# Minibinder variants against a DUF2521 family protein

The target, a DUF2521 family protein from Bacillaceae: MSQVVSIADKRREKKWDFERKMLRKIDIRKMEKNIQEWIKPIMPFHLQAYPFLIDQCMDVVIDAFLLGTEYGKYGFKGEPLHQSKGRCFDVLAHLSHDLAATLSGWGNKGIEESTVIATDMLIGSWWEKGFNESYKAHKMRLV

The starting binder: NEIEEAIEELEANLEEIAELKREIRSAIKEAEDDDDDEDSEELVEKLQILFVTVAAAKSRQSYILEELEELEDDDDD

A model of the two together, with the target as the first chain:
């Protein structure tokens, strides 16, 4: 059997296996609906005119979800959710501003601040969903 | 150089994976719109599994891209 698999390779495989398990908890139909609920009030026609924008939102939302899944073990150990989320502030802010910049480039002038608020709420909520799914997985000893 | 070529190829692959995810999502919507019988629901479930499998692969390749970009920064001497 393979003796050449490094400890680092095994850790990456375990991480990716866990990510697959967590991703299977996502209902992408609900994700798309949630994205539209946050974005349509700011950009009511743009998602129809530029369908690729919803897909870019989904990619960022999935990244936020996966980031949240990395912290559920700390919640299982007693760390409050808001404290774990605070440790991710810089990454979450970067995701929010990048997505907001992308969306604002296709929107009307003057929506930049509202777009950042919307992406911040969207990304933050999906980070929390990832945190909670991972917390449940650790609590049930499924990881 | 070889690292820059690998980065460009991986970026192109990530774009193709993103397009595949869009096609799978479109197939899910089409399957849902057709009906609500057992065959339709089973197809949607399989397509959702396919979507998340592709999403996991994209996440792995994004990680590799980050490592390659770090190597490029170290080689800027």
């Amino acid at each position: 059997m393979s003796q050449v698999v490094s400890i680092a390779d095994k850790r990456r495989e375990k991480k990716w296996d866990f990510e697959r398990k967590m991703l299977r908890k996502i209902d992408i139909r609900k994700m798309e609906k949630n994205i539209q609920e946050w974005i349509k009030p700011i950009m009511p026609f743009h998602l129809q005119a530029y369908p690729f924008l919803i897909d870019q939102c989904m990619d960022v939302v999935i990244d936020a979800f996966l980031l949240g899944t990395e912290y559920g073990k700390y919640g299982f150990k007693g760390e409050p959710l808001h404290q774990s989320k605070g440790r991710c502030f810089d990454v979450l802010a970067h995701l929010s501003h990048d997505l907001a910049a992308t969306l604002s480039g296709w929107g009307n002038k003057g929506i930049e601040e509202s777009t950042v608020i919307a992406t911040d709420m969207l990304i933050g909520s999906w980070w929390e969903k990832g945190f909670n799914e991972s917390y449940k997985a650790h609590k049930m000893r499924l990881v | 150089n070889e690292i820059e070529e690998a980065i460009e190829e991986l970026e192109a692959n990530l774009e193709e994976i993103a397009e595949l995810k869009r096609e799978i999502r479109s197939a899910i919507k089409e399957a849902e719109d057709d009906d609500d019988d057992e065959d339709s629901e089973e197809l949607v479930e399989k397509l959702q599994i396919l979507f998340v499998t592709v999403a996991a692969a994209k996440s792995r390749q994004s990680y590799i891209l980050e490592e390659l970009e770090e190597l490029e920064d170290d080689d800027d001497d």

All structures and effects described here are computed predictions, and none has been measured in an experiment.

1. What does Lys29Ile/Arg60His do to the starting binder? It is predicted to impair binding, and the starting design stays as the current lead. Lys29, on the binder's first helix, forms a salt bridge with target Glu32, while Arg60, on the second, rests against target Trp16. Isoleucine cannot supply that charge pairing, but the variant has no reliable modelled pose, so the cause is uncertain.

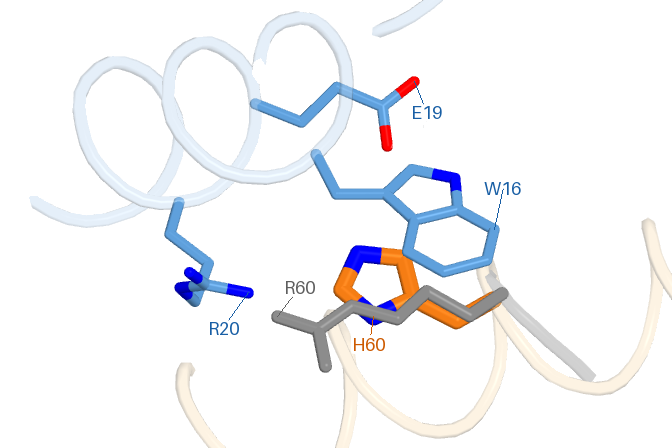
Arg60His beside target Trp16, Glu19 and Arg20, with the old side chain in gray, the new one in orange and target residues in blue. Throughout, dashed lines are the polar contacts of just the one model drawn; the text counts only contacts that most of the models share.

2. How does Arg25Glu/Val52Met fare? Predicted binding is greatly impaired, and the variant is dropped. First-helix Arg25 pairs with target Glu32 and Asp55, and second-helix Val52 touches target Leu23 and Arg24. Glutamate at 25 would plausibly repel those acidic partners, though no dependable pose is available to support this.

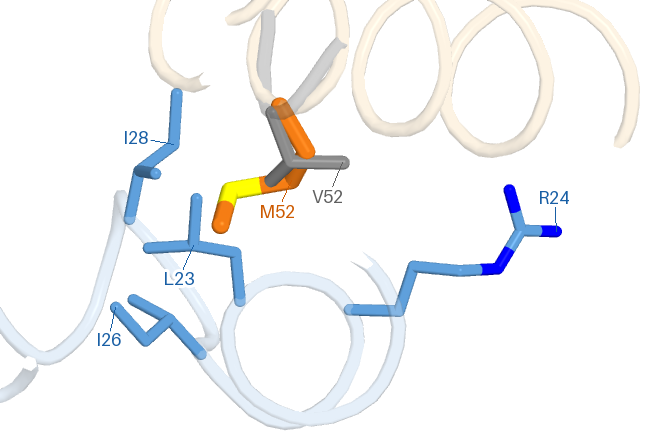
Val52Met near target Leu23, Arg24, Ile26 and Ile28, with the variant overlaid on the earlier pose.

3. What follows from Ile49Tyr/Ala56Leu/Arg60Ile, all on the second helix? Binding is predicted to stay about the same, so the lead stands. Tyr49 adds a hydrogen bond to target Arg24, and Leu56 reaches target Trp16 as well as Arg20. Ile60 keeps the Trp16 contact without putting a positive charge near Arg20. These changes look favorable, and the contacts do not explain the lack of gain.

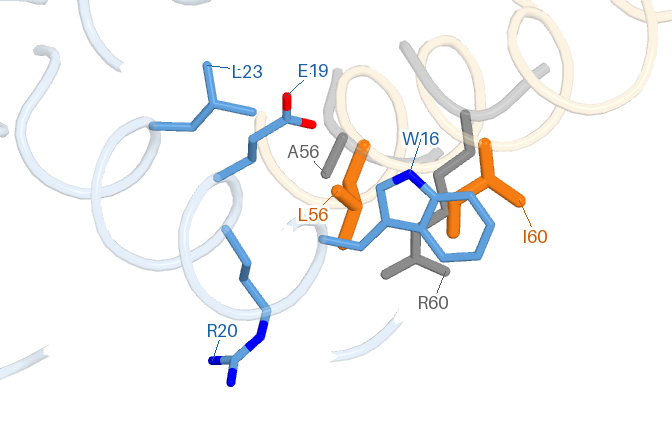
Ala56Leu/Arg60Ile beside target Trp16, Glu19, Arg20 and Leu23.

4. What about Ile49Asn/Phe51Tyr/Lys58Arg, on the same helix? This variant is predicted to improve binding greatly and becomes the current lead. Lys58 only grazed target Asp59, whereas Arg58 forms salt bridges with target Asp59 and Asp63 and a hydrogen bond to the Asp59 backbone. Its broad guanidinium group suits neighboring acids and may explain the gain, although no replacement is tested alone. Tyr51 keeps phenylalanine's contacts with target Ile28 and Met58 but loses Ile62, and Asn49 touches target Arg24 more lightly than isoleucine did.

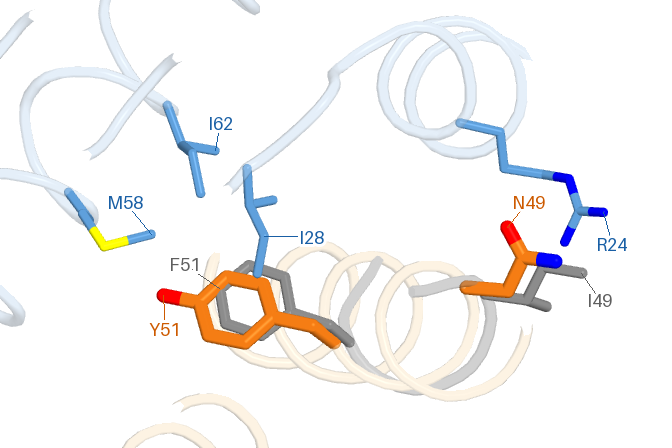
Phe51Tyr/Ile49Asn with target Arg24, Ile28, Met58 and Ile62.

5. What is the effect of Thr53Asp/Asp77Asn? Predicted binding improves, and both replacements are carried forward. Second-helix Thr53 had no stable partner, but Asp53 lies against target Arg20 and forms a salt bridge with target Arg24. Position 77, at the binder's tail, makes no lasting contact in either form, so the acid placed beside these arginines is the likelier cause.

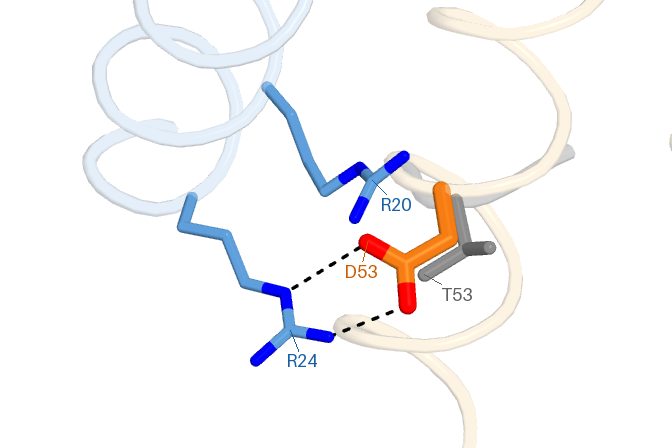
Thr53Asp beside target Arg20 and Arg24.

6. How does the second helix respond to Glu41Trp/Gln48Trp? The variant is predicted to impair binding severely and is set aside. Glu41 paired with target Arg29, which Trp41 scarcely reaches. Gln48 made hydrogen bonds to the backbone of target Ile28 and Arg29, while Trp48 merely leans on those residues. Several first-helix contacts also disappear, suggesting that the bulky rings disturb the fit as well as removing polar bonds.

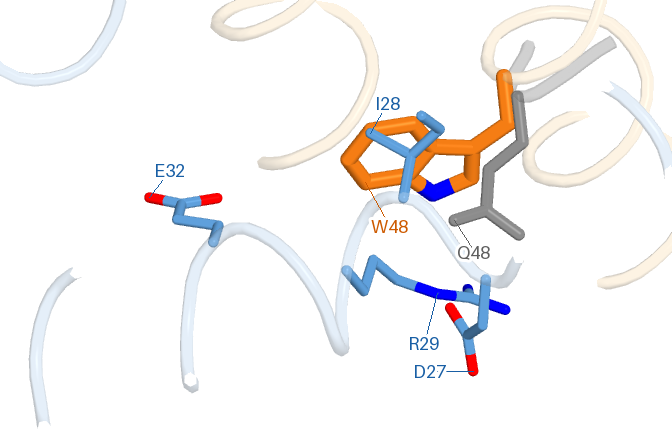
Gln48Trp with target Asp27, Ile28, Arg29 and Glu32.

7. What happens with Asn49Tyr/Tyr51Arg? Predicted binding is much impaired, and the lead is kept. Tyr49 touches target Arg24, as asparagine did. Arg51 keeps target Met58 but gives up target Ile28 and pairs with target Glu32 and Asp55. Those acids already serve binder Arg25, which now loses Glu32 and Met58. The arginines may be competing, so a new salt bridge need not be a net gain.

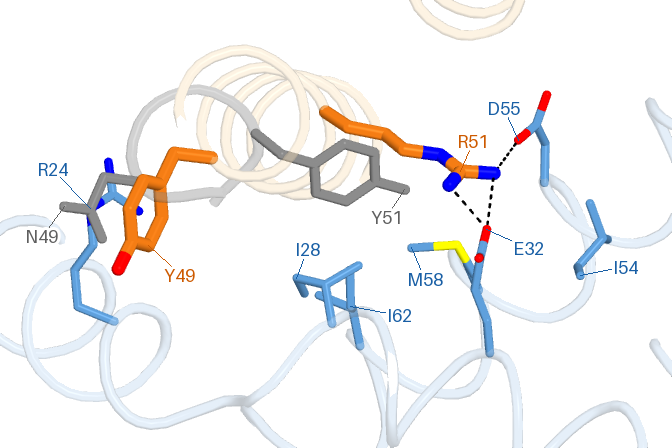
Tyr51Arg/Asn49Tyr with target Arg24, Ile28, Glu32, Asp55 and Met58.

8. How does Arg25Phe/Lys29Arg, on the first helix, compare with the current lead? It is predicted to impair binding and is not kept. Phe25 lies against target Ile28, Glu32 and Met58 but cannot reproduce arginine's salt bridges with Glu32 and Asp55. Binder Arg29, though still positive, hardly reaches Glu32, the partner of the old lysine. Nonpolar contact apparently does not make up for the lost charge pairing.

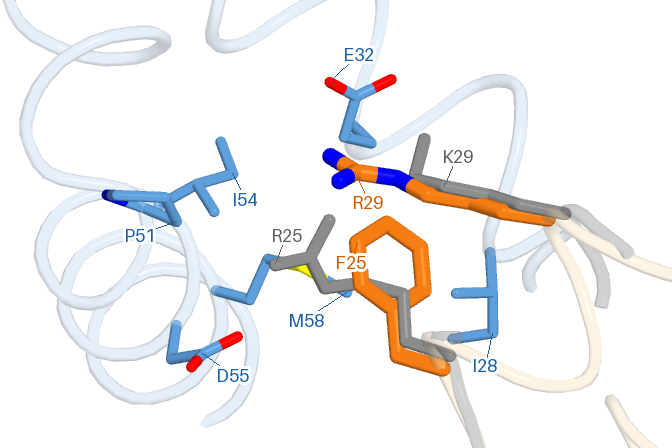
Arg25Phe/Lys29Arg with target Ile28, Glu32, Asp55 and Met58.

9. What does Ala55Asn/Arg58Val do on the second helix? A large impairment of binding is predicted, leaving the lead in place. Asn55 touches target Ile62 just as alanine did, though it brings a polar group to a hydrophobic neighbor. Val58 is short and uncharged, and it loses arginine's hold on target Asp59 and Asp63. That loss is the more evident explanation.

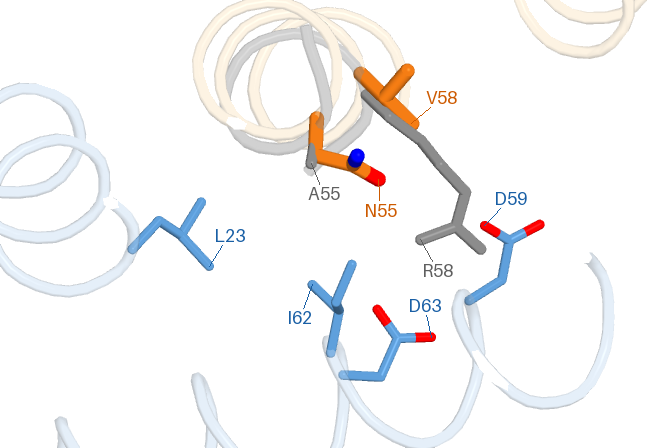
Ala55Asn/Arg58Val near target Leu23, Asp59, Ile62 and Asp63.

10. What comes of Lys29Leu/Gln48Arg? Binding is predicted to be strongly impaired, and the variant is discarded. Leu29 gives up the salt bridge with target Glu32. Arg48 loses glutamine's backbone hydrogen bonds and puts a positive charge near target Arg29, which also parts from binder Glu41 and Ile28. Lost bonds and repulsion probably both contribute.

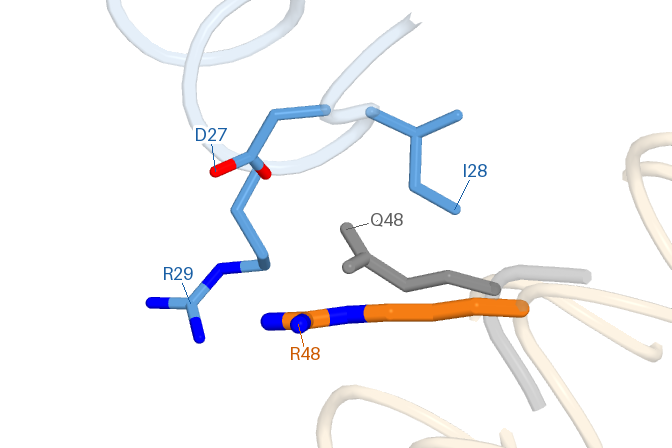
Gln48Arg beside target Asp27, Ile28 and Arg29.

11. Where does Ser59Tyr/Glu67Arg, farther along the second helix, leave the design? Predicted binding is essentially unchanged, and neither replacement is adopted. Tyr59 trades serine's hydrogen bond to target Glu19 for packing against target Glu19, Asp63 and Leu66, perhaps an even exchange. Glu67 only brushed target Arg12, and Arg67 finds no steady partner.

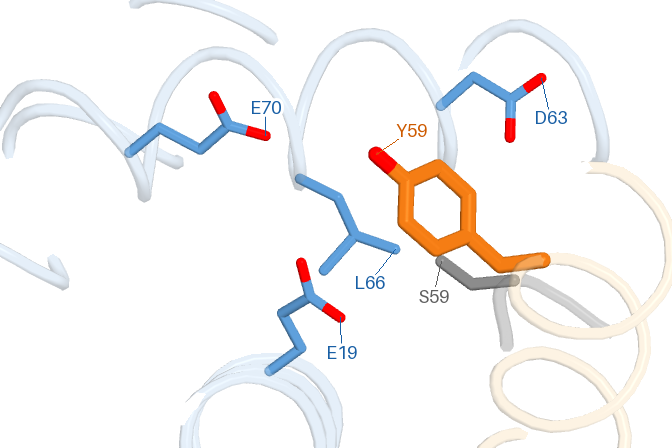
Ser59Tyr with target Glu19, Asp63, Leu66 and Glu70.

12. How does Glu32Lys/Asp53Asn perform? It is predicted to impair binding sharply, so the lead remains. The binder's first-helix Glu32 paired with target Arg29, but lysine confronts that arginine with a like charge, and binder Glu41 and Val44 lose touch with it too. Asn53 resembles aspartate in shape yet hardly contacts target Arg20 or Arg24. Both observations suggest that negative charge matters opposite these arginines.

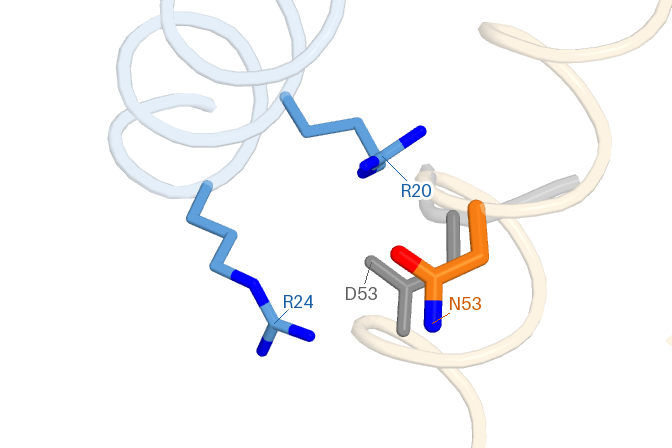
Asp53Asn beside target Arg20 and Arg24.

13. What results from Glu32Asp/Tyr51Asn/Ala55Val? Predicted binding is impaired, and the variant is passed over. Asp32 preserves the salt bridge with target Arg29, but the binder shifts on the target. Asn51 touches target Ile62 in place of Ile28 and Met58, while Val55 moves from Ile62 to target Trp16, Leu23 and Leu66. Removing the ring at 51 and enlarging 55 may together unseat the original fit.

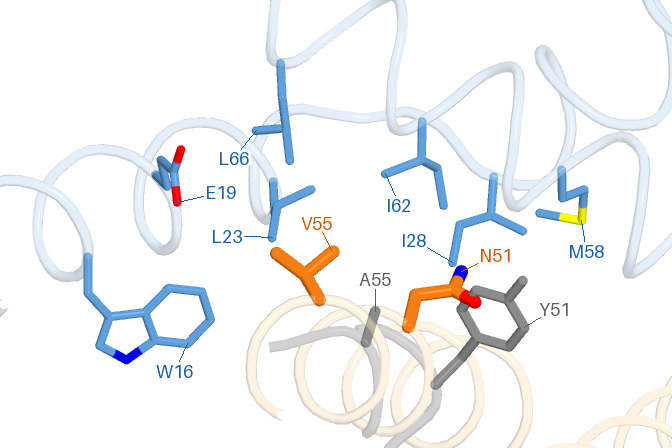
Ala55Val/Tyr51Asn with target Trp16, Leu23, Ile28, Met58, Ile62 and Leu66, with the old binder overlaid on the new pose.

14. What is the consequence of Glu41Asp/Arg58His? These replacements are predicted to impair binding and go no further. Asp41 keeps the negative charge but loses the salt bridge with target Arg29, presumably because it is shorter. His58, shorter than arginine and mostly neutral, no longer engages target Asp59 or Asp63. Reach seems to matter along with charge.

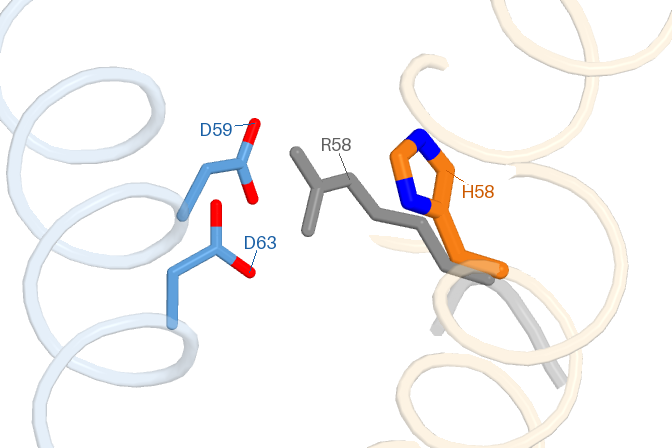
Arg58His near target Asp59 and Asp63.

15. How does Val52Leu/Ser59Val, on the second helix, turn out? The pair is predicted to improve binding and becomes the current lead. Leu52 keeps valine's contacts with target Leu23 and Ile28 and exchanges Arg24 for Ile26, giving it more hydrophobic surroundings. Val59 gives up the hydrogen bond to target Glu19 and rests on target Leu66. Better nonpolar packing is a reasonable explanation, though the credit cannot be divided.

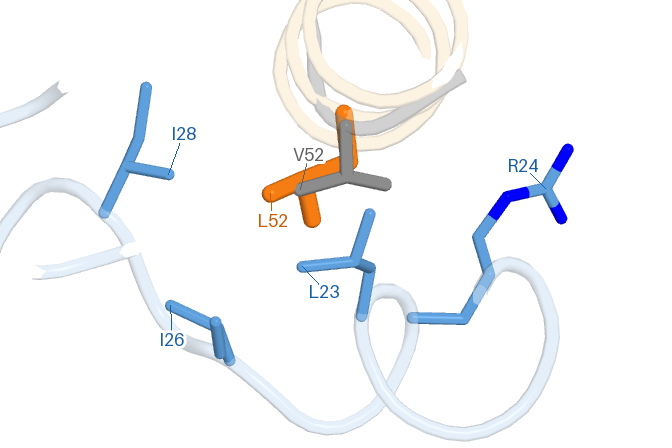
Val52Leu with target Leu23, Arg24, Ile26 and Ile28.

16. What does Glu32Arg/Arg60Met bring? The prediction is impaired binding, and the lead is retained. Binder Arg32 still touches target Arg29, but like charges now meet where there was a salt bridge. Met60 preserves the contact with target Trp16. Binder Val44 also loses target Arg29, and Asp53 loses its pairing with target Arg20. The charge reversal is the likelier cause, echoing variant 12.

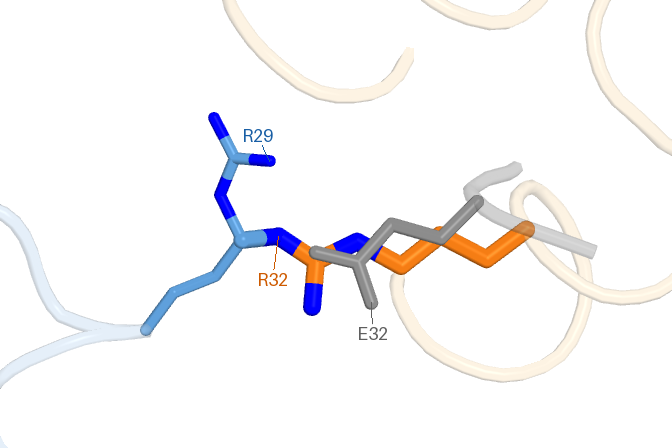
Glu32Arg beside target Arg29.

17. What happens with Asp53Thr/Arg58Tyr/Val59Asp? This variant is predicted to impair binding greatly and is not carried forward. It removes the charges that pair with target Arg20 and Arg24 at position 53 and with target Asp59 and Asp63 at position 58. It also puts an acid where valine met target Leu66. Any of these could hurt, but no trustworthy pose emerges to distinguish them.

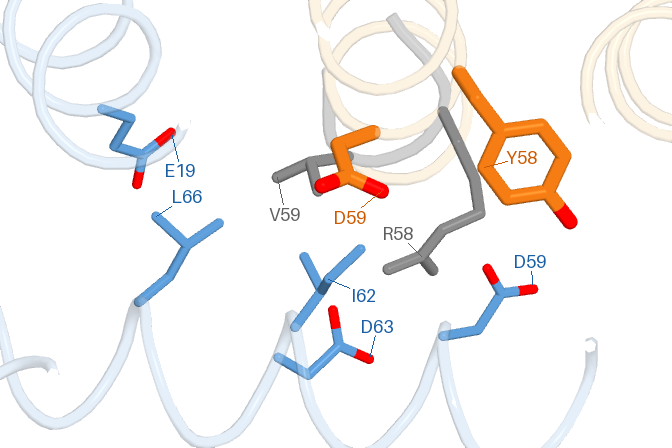
Val59Asp/Arg58Tyr near target Glu19, Asp59, Asp63 and Leu66, with the variant overlaid on the earlier pose.

The best design overall is variant 15, which carries Ile49Asn/Phe51Tyr/Val52Leu/Thr53Asp/Lys58Arg/Ser59Val/Asp77Asn. Its interface is modelled with confidence, and it is predicted to bind far better than the starting design.

The final binder: NEIEEAIEELEANLEEIAELKREIRSAIKEAEDDDDDEDSEELVEKLQNLYLDVAAARVRQSYILEELEELEDDDDN

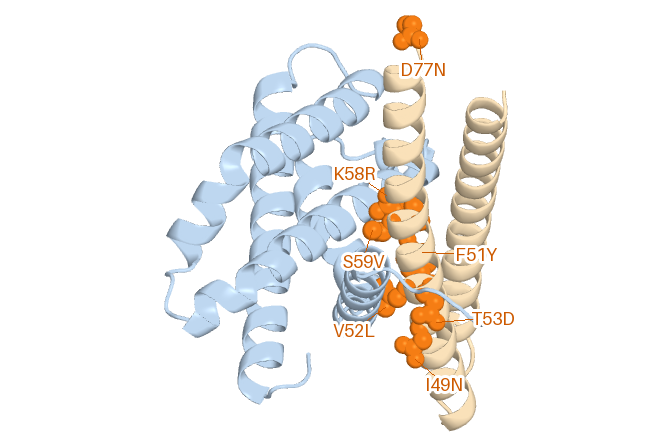
The whole final complex, with the target in pale blue, the binder in pale orange and side chains that differ from the start as orange spheres.

Because the replacements came in groups, the preferences of individual positions are inferences. Opposite the target's acids, the predictions favor long, positive binder side chains: Arg58 for Asp59 and Asp63, Arg25 for Glu32 and Asp55, and Lys29 for Glu32. Opposite the target's arginines they favor binder acids, with Asp53 for Arg20 and Arg24, and Glu32 and Glu41 for Arg29. Binder Gln48 adds hydrogen bonding to the target backbone at Ile28.

For the target's hydrophobic patches, the predictions favor an aromatic ring at binder position 51 against Ile28 and Met58, leucine at 52 against Leu23, Ile26 and Ile28, and valine at 59 against Leu66. Binder positions 49, 56, 60 and 67 show no clear preference. The predictions argue against positive charge at 32 or 48, tryptophans at 41 and 48, an arginine at 51 that competes with Arg25, and shortening or neutralizing the side chains that form salt bridges.